Q: A lysine on one of the target's helices sits among the light-chain loops of an antibody Fv. The target is an AsnC/Lrp ligand binding domain-containing transcription regulator from an Actinomycetota bacterium.

Target sequence: MKAYILINAGLGIVSDVLDDLRKIDEIKSANSTIGPYDIIALIESSDLSSLGNTIVQKIQKVPGVSKTLTCMIIE

Starting Fv: VH: QITLKESGPTLVKPTQTLTLTCTVSGFSLTEYKVHWIRQPPGKALEWLGVIYRRGGKHYNAAFMSRLTITKDNSKNQVVLTMNNMDPVDTATYYCARAALMSLTFDYWGQGTLVTVSS VL: DIQMTQSPSSLSASVGDRVTITCKASQDVINDVAWYQQKPGKAPKLLIYDASTRFTGVPDRFSGSGYGTDFTFTISSLQPEDIATYFCQQALRTPLTFGQGTKLEIK

The predicted pose of the binder on its target:
Amino acid sequence: MKAYILINAGLGIVSDVLDDLRKIDEIKSANSTIGPYDIIALIESSDLSSLGNTIVQKIQKVPGVSKTLTCMIIE
Amino acid sequence: QITLKESGPTLVKPTQTLTLTCTVSGFSLTEYKVHWIRQPPGKALEWLGVIYRRGGKHYNAAFMSRLTITKDNSKNQVVLTMNNMDPVDTATYYCARAALMSLTFDYWGQGTLVTVSS
Amino acid sequence: DIQMTQSPSSLSASVGDRVTITCKASQDVINDVAWYQQKPGKAPKLLIYDASTRFTGVPDRFSGSGYGTDFTFTISSLQPEDIATYFCQQALRTPLTFGQGTKLEIK
């Protein structure tokens, strides 16, 4: 299953946060964006439990991440 | 061997600017974040701020108006500048390395006591 | 800001005793808690990170547990060299915050 994760980081540190996010195996891509969120990441996991664990234990713990919003991909 | 060492003045007068230098060895400032943390005598540690691998900075809001952190990667130096010092700023000042992908501190400098008094 | 409330503030125990220190976060910090040992006149040393993982070279008698807001640090059998102040730290969100410390003394 796949999701887009919308991520906010502190001003001036987005590049460092991107570097750390891109080290997470479940993240297939991560890019900085112009808009209400600083980064959009595409993640892939085998099931909902693994997806939730990746968000909480890996993405939310990346230094400088302040907010995340999960958008599940339906089709 | 990983080391960090703080250097600078140990006595500062009220209203003066403090400049401390953290010299690192055994790791690259392009790979690790470095933080400044202080400890007032007999009190808890206070986080001051961080400089990230690519030079991004984040300061504790309580100190943000008078705090600057900079670095020179080629000199292995991270510099803390704190304006308008006050006797309440008397503390031991540490630089510390954050572990990769973390905000825990795996290596600390020995610390330097800075006394602010007339 | 996330406050870390540590108890007790001081503790006296005998060599060989089991020592337990607790730390409570004002908000959910997942497992992003570290424990440090600080001896007089020295910088803190990292003992435990991610609530329960021992840092390299840390003796097995040191352990940690917890998730969310309630965290525990344990020395299974107190040794004379363990005289120090111990601090918890939340590492999830800036500003990074520390417990006020527990001063551990040997009887």
């Amino acid at each position: 299953m796949k999701a887009y994760i919308l991520i906010n980081a502190g001003l001036g540190i987005v590049s460092d946060v991107l570097d750390d996010l891109r080290k997470i195996d479940e993240i297939k891509s991560a890019n900085s964006t112009i808009g209400p969120y600083d980064i959009i990441a595409l993640i892939e996991s085998s099931d909902l439990s693994s997806l939730g664990n990746t968000i909480v234990q890996k993405i939310q713990k990346v230094p400088g991440v302040s907010k995340t919003l999960t958008c599940m991909i339906i089709e | 061997q990983i080391t960090l060492k703080e250097s600078g003045p140990t006595l500062v007068k009220p209203t003066q600017t403090l400049t401390l230098t953290c010299t690192v060895s055994g790791f690259s400032l392009t790979e690790y974040k470095v933080h400044w943390i202080r400890q007032p005598p007999g009190k808890a540690l206070e986080w001051l701020g961080v400089i990230y691998r690519r030079g991004g900075k984040h300061y504790n809001a309580a100190f943000m108006s008078r705090l600057t952190i900079t670095k020179d990667n080629s000199k292995n130096q991270v510099v803390l500048t704190m304006n308008n010092m006050d006797p309440v700023d008397t503390a031991t000042y540490y630089c510390a390395r954050a572990a990769l992908m973390s905000l825990t501190f795996d290596y600390w400098g020995q610390g330097t006591l800075v006394t602010v008094s007339s | 800001d996330i406050q870390m409330t540590q108890s007790p503030s001081s503790l006296s125990a005998s060599v060989g005793d089991r020592v337990t220190i607790t730390c409570k976060a004002s908000q959910d910090v997942i497992n992003d808690v570290a424990w440090y040992q600080q001896k007089p006149g020295k910088a803190p040393k990292l003992l435990i990170y991610d609530a329960s993982t021992r840092f390299t070279g840390v003796p097995d008698r040191f352990s940690g547990s917890g998730y969310g807001t309630d965290f525990t640090f344990t020395i299974s059998s107190l040794q004379p060299e363990d005289i120090a102040t111990y601090f918890c730290q939340q590492a999830l969100r800036t500003p990074l915050t520390f417990g006020q410390g527990t001063k551990l003394e040997i009887k």

How do they meet?

A: That lysine is target K61. The light chain surrounds it, while the heavy chain covers target I13, P63 and an acidic helix bearing D16, D19 and D20. All structures and binding outcomes here are computed predictions, not measurements. Numbering is sequential along each chain, and each round is compared with the template, the best design so far.

Q: What does heavy-chain R53->K do?

A: Predicted binding is essentially unchanged, so the template stays. In CDR-H2, lysine keeps the salt bridge to target D20 and the backbone hydrogen bond to D16. Arginine's salt bridge to D16 disappears, suggesting it contributes little.

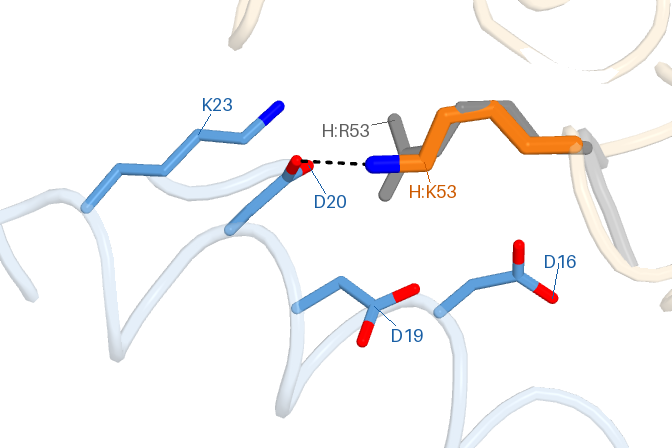
Heavy-chain R53->K near target D16, D19, D20 and K23, with the old side chain gray, the new one orange and target residues blue. Throughout, dashed lines are the polar contacts of just the one model drawn; the description keeps to bonds found in a majority of the models.

Q: And heavy-chain H58->Q?

A: It scores far above the template and replaces it. Histidine makes no lasting target contact from this CDR-H2 position, whereas glutamine rests against target I13. The more flexible side chain probably helps cover that hydrophobic loop residue.

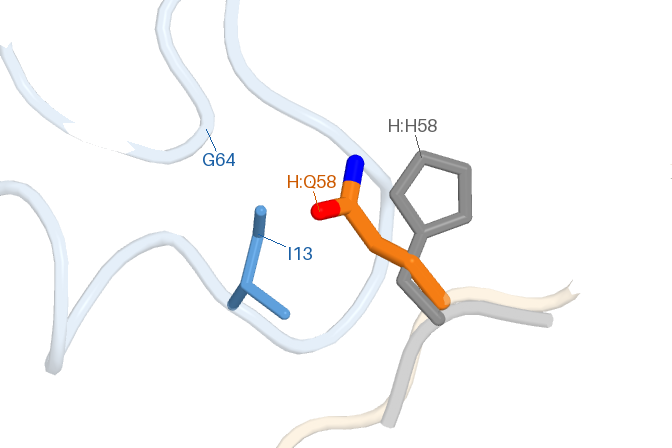
Heavy-chain H58->Q with target I13 and G64.

Q: How does heavy-chain R54->Y fare?

A: It scores about level and is not kept. Tyrosine lies along target S15, D16 and D19 as arginine does, with a hydrogen bond to D19 replacing the salt bridge. Positive charge seems optional here.

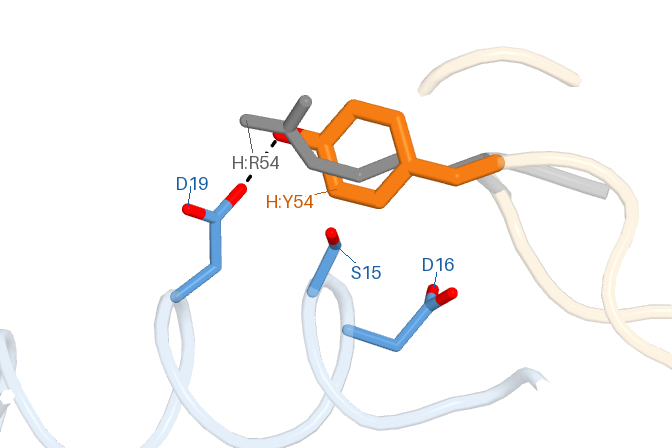
Heavy-chain R54->Y beside target S15, D16 and D19.

Q: What about heavy-chain G56->K?

A: It is predicted to destabilize the complex greatly and is dropped. Glycine only grazes target G12, I13 and D16. Lysine leans on I13, but heavy-chain Q58 loses that contact, heavy-chain R54 loses its backbone hydrogen bond to target D16, and heavy-chain K33 leaves target P63. Although light-chain N31 gains a hydrogen bond to target Q57, the added bulk appears to unseat CDR-H2.

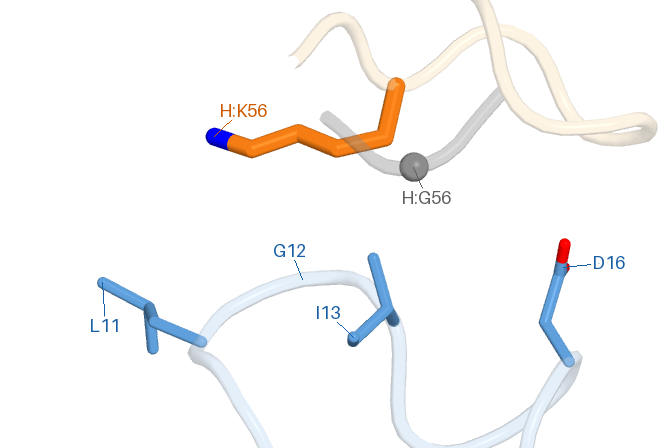
Heavy-chain G56->K with target L11, G12, I13 and D16.

Q: What happens with heavy-chain K33->F plus light-chain R93->L?

A: The pair is inferior by the score, and the template stands. Phenylalanine meets target P63 as lysine does, and leucine makes fuller contact with target S66 than arginine. Elsewhere, heavy-chain M101 separates from target K23, light-chain Y67 from target Q57, and light-chain L92 from target K61. Those losses may explain the decline, but neither mutation can be blamed alone.

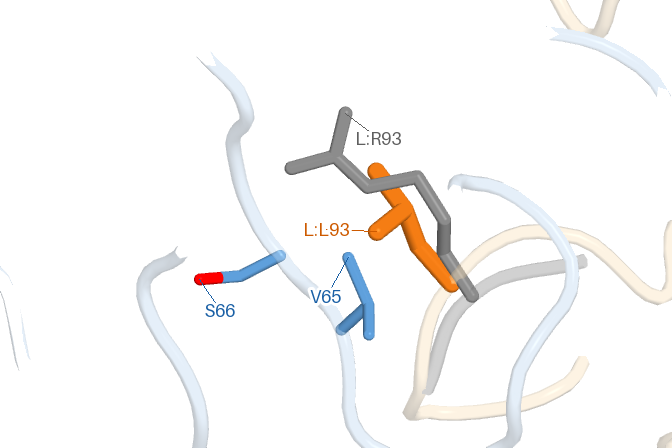
Light-chain R93->L near target V65 and S66.

Q: And light-chain I30->V with light-chain V33->L?

A: Predicted binding is sharply reduced, so both are discarded. In CDR-L1, isoleucine lies against target V56 and K61, while the shorter valine merely brushes Q57. Light-chain D50 and L92 also lose target K61. Position 33 has no stable target contact either way, though leucine might shift the loop from within.

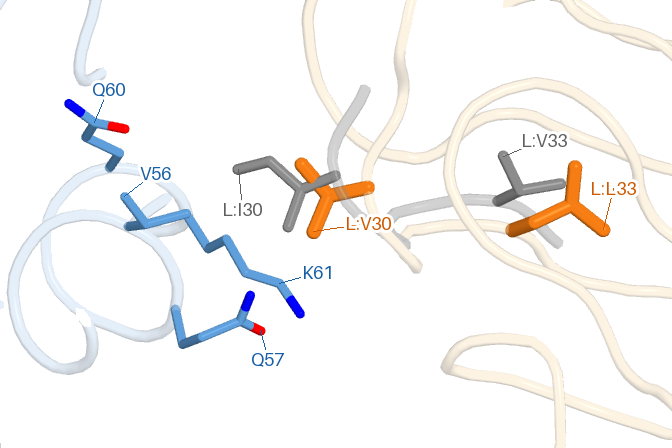
Light-chain I30->V and V33->L with target V56, Q57, Q60 and K61.

Q: What comes of light-chain D32->T?

A: It is computed to be favorable and enters the template. Both side chains sit against target K61, and the salt bridge from light-chain D50 to that lysine is lost. Threonine might suit the lysine's hydrocarbon stem, but the contacts do not clearly explain the gain.

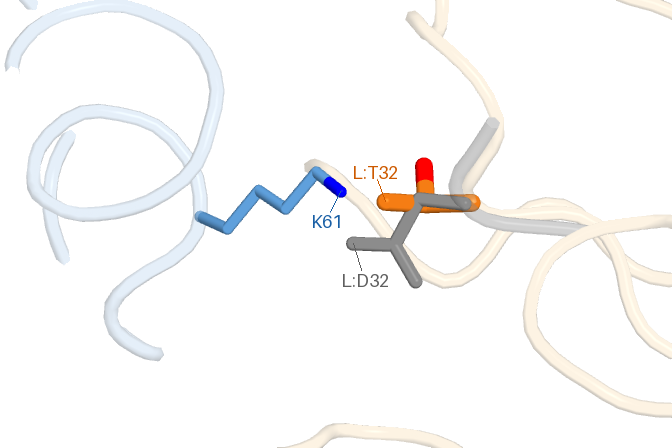
Light-chain D32->T beside target K61.

Q: How about heavy-chain M101->A with light-chain R93->Y?

A: This round scores far below the template, which stays. Methionine in CDR-H3 stretches across target D20 and K23, whereas alanine hardly reaches the surface. In this template, the CDR-L3 arginine hydrogen-bonds to the backbone of target Q60 and V65; tyrosine retains only its contact with S66. Either loss could be costly.

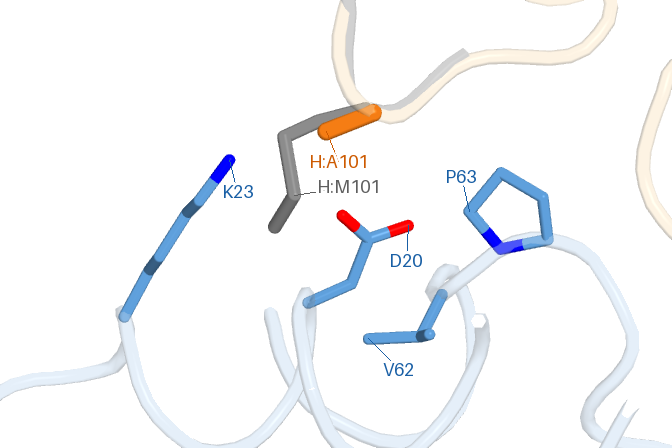
Heavy-chain M101->A with target D20, K23, V62 and P63.

Q: What do heavy-chain G55->S and L103->N do together?

A: Predicted binding is improved, and both carry forward. Serine gives up glycine's faint contact with target D16. Asparagine lies against target P63 just as leucine does, while heavy-chain K33 draws away from that proline. The contacts offer no clear reason, and the credit cannot be divided.

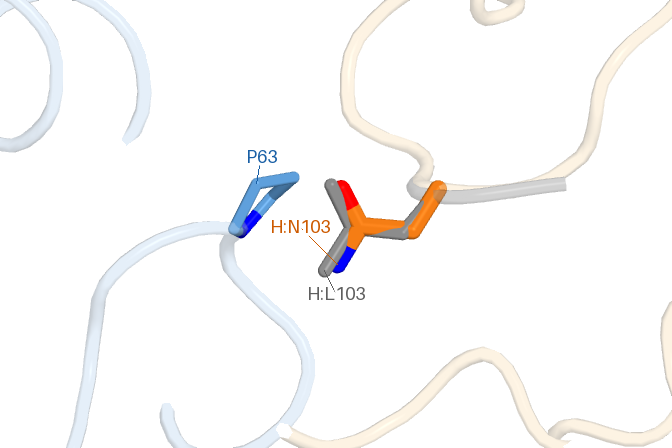
Heavy-chain L103->N beside target P63.

Q: What about the reversal, light-chain T32->D?

A: It is computed to be roughly neutral, so threonine remains. Aspartate also rests on target K61, and the salt bridge from light-chain D50 returns. Threonine's earlier advantage therefore seems to depend on the surrounding sequence.

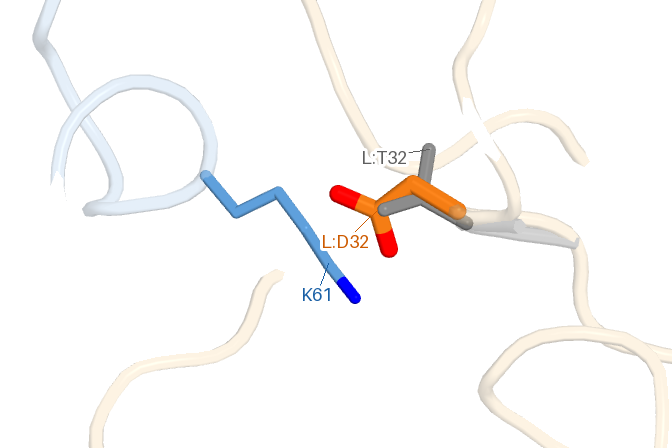
Light-chain T32->D beside target K61.

Q: And heavy-chain R54->S with heavy-chain Q58->H?

A: Together they score below the template and are set aside. Serine hydrogen-bonds to target D16 but lacks arginine's packing along S15 and D16 and its salt bridge to D19. Histidine lets go of target I13. The earlier single mutation at heavy-chain 58 makes histidine a likely contributor, though this round does not isolate it.

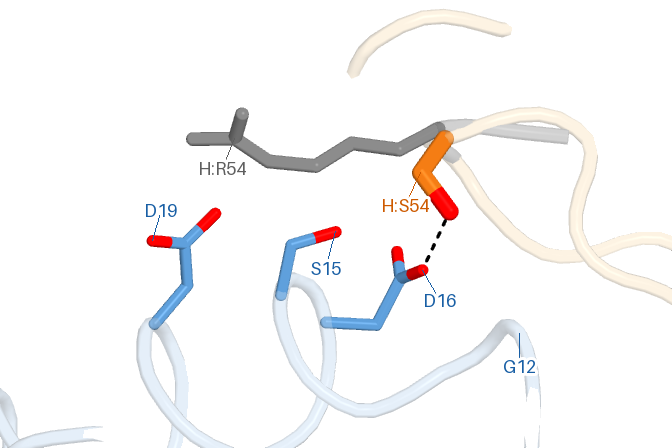
Heavy-chain R54->S with target G12, S15, D16 and D19.

Q: How does light-chain L92->Q compare?

A: It is computed to be unfavorable, and leucine stays. Glutamine trades leucine's contact with target K61 for a hydrogen bond to the backbone of target Q60, while light-chain R93 loses its own bond there. The design apparently gives up nonpolar packing and merely exchanges one hydrogen bond for another.

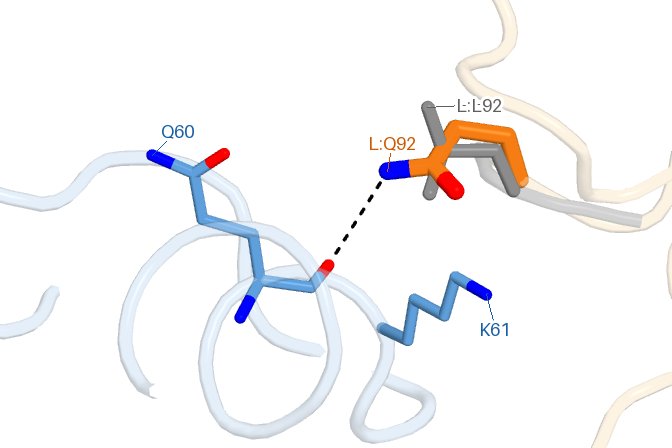
Light-chain L92->Q near target Q60 and K61.

Q: What of heavy-chain R54->G plus light-chain N31->D?

A: Predicted binding is about the same, and neither is adopted. Glycine preserves the backbone hydrogen bond to target D16 but loses arginine's packing and its salt bridge to D19. Aspartate turns a hydrogen bond with target K61 into a salt bridge, and heavy-chain R53 settles against target D16. The effects may cancel, or each may be small.

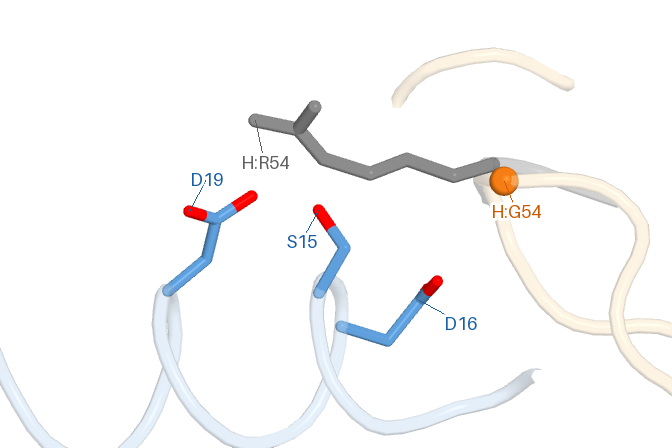
Heavy-chain R54->G with target S15, D16 and D19.

Q: And heavy-chain K33->A with heavy-chain R53->P?

A: The pair is predicted to stabilize the complex and joins the template. Alanine drops lysine's marginal contact with target P63. Proline only skims target D16, giving up arginine's hydrogen bonds there and its salt bridges to D16 and D20, and light-chain I30 slips off target K61. In exchange, heavy-chain Y52 reaches target P63, the backbone of heavy-chain G56 bonds to target D16, and light-chain R93 meets target S66. Proline may stiffen CDR-H2 in a useful shape, but alanine could also contribute.

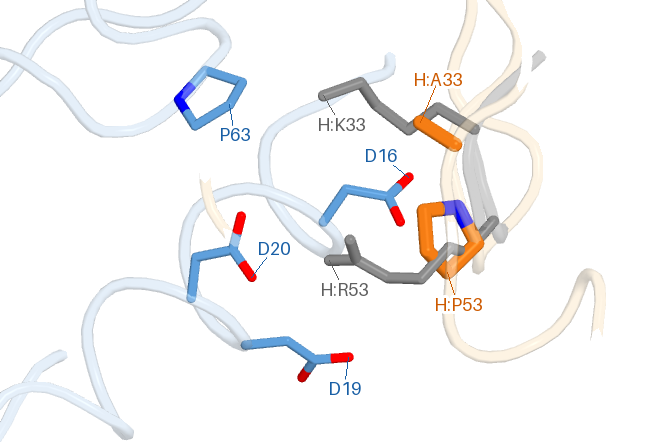
Heavy-chain R53->P and K33->A with target D16, D19, D20 and P63.

Q: What does heavy-chain Q58->Y do?

A: It is far inferior by the score, so glutamine is retained. Tyrosine leaves target I13 to contact and hydrogen-bond with D16, D20 and P63, while heavy-chain M101 loses target I24. Such different partners suggest that the Fv shifts to accommodate the ring, at a cost the new bonds do not repay.

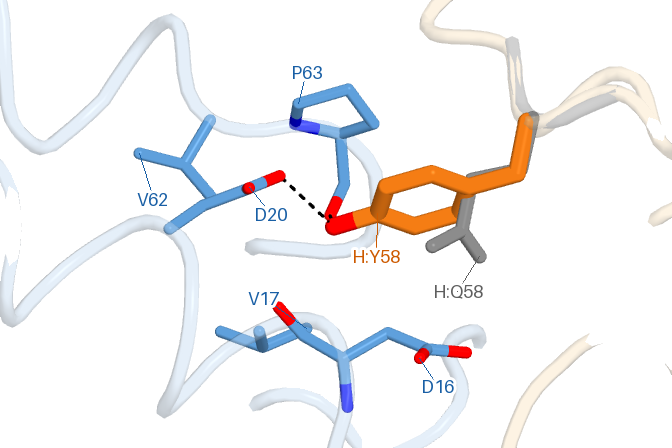
Heavy-chain Q58->Y, with the old binder laid onto the new pose, near target D16, V17, D20, V62 and P63.

Q: Which design ranks highest overall?

A: The one carrying heavy-chain K33->A, R53->P, G55->S, H58->Q and L103->N with light-chain D32->T. It scores far above the start, and its interface is predicted with confidence.

Final Fv: VH: QITLKESGPTLVKPTQTLTLTCTVSGFSLTEYAVHWIRQPPGKALEWLGVIYPRSGKQYNAAFMSRLTITKDNSKNQVVLTMNNMDPVDTATYYCARAALMSNTFDYWGQGTLVTVSS VL: DIQMTQSPSSLSASVGDRVTITCKASQDVINTVAWYQQKPGKAPKLLIYDASTRFTGVPDRFSGSGYGTDFTFTISSLQPEDIATYFCQQALRTPLTFGQGTKLEIK

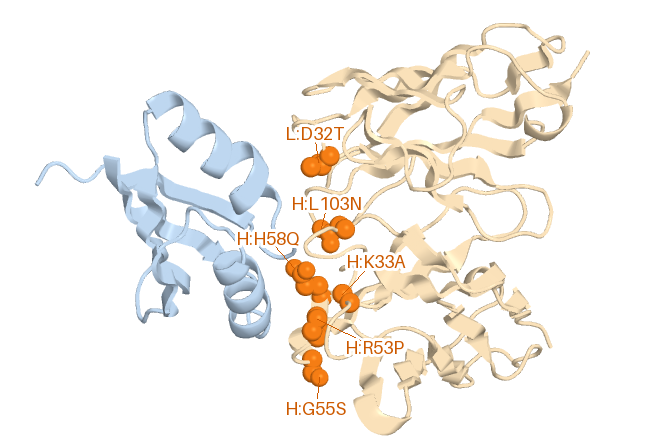
The whole final complex, with the target pale blue, the binder pale orange and side chains that differ from the start as orange spheres.

Q: So what does this target want from a binder?

A: Around target I13 and D16, the predictions favor a closely fitted CDR-H2: aromatic heavy-chain Y52 and flexible Q58 against the isoleucine, with the backbones of heavy-chain R54 and tiny G56 bonding to the aspartate. Despite the acidic helix, positive charge at heavy-chain 53 or 54 appears negotiable. The best design also lays the long, nonpolar heavy-chain M101 across target D20, K23 and I24, with heavy-chain Y52 and N103 against target P63.

Target K61 is best served in these models by light-chain L92 and T32 packing against it and a polar partner at light-chain 31, with no salt bridge required. Nearby, hydrophobic light-chain I30 covers target V56, light-chain Y67 hydrogen-bonds to target Q57, and light-chain R93 reaches the backbone of target Q60 and V65.

The predictions argue against lysine at heavy-chain 56, histidine or tyrosine at heavy-chain 58, and glutamine at light-chain 92. Shortening heavy-chain M101 or light-chain I30, or replacing light-chain R93, also looks risky, although that evidence comes only from paired mutations.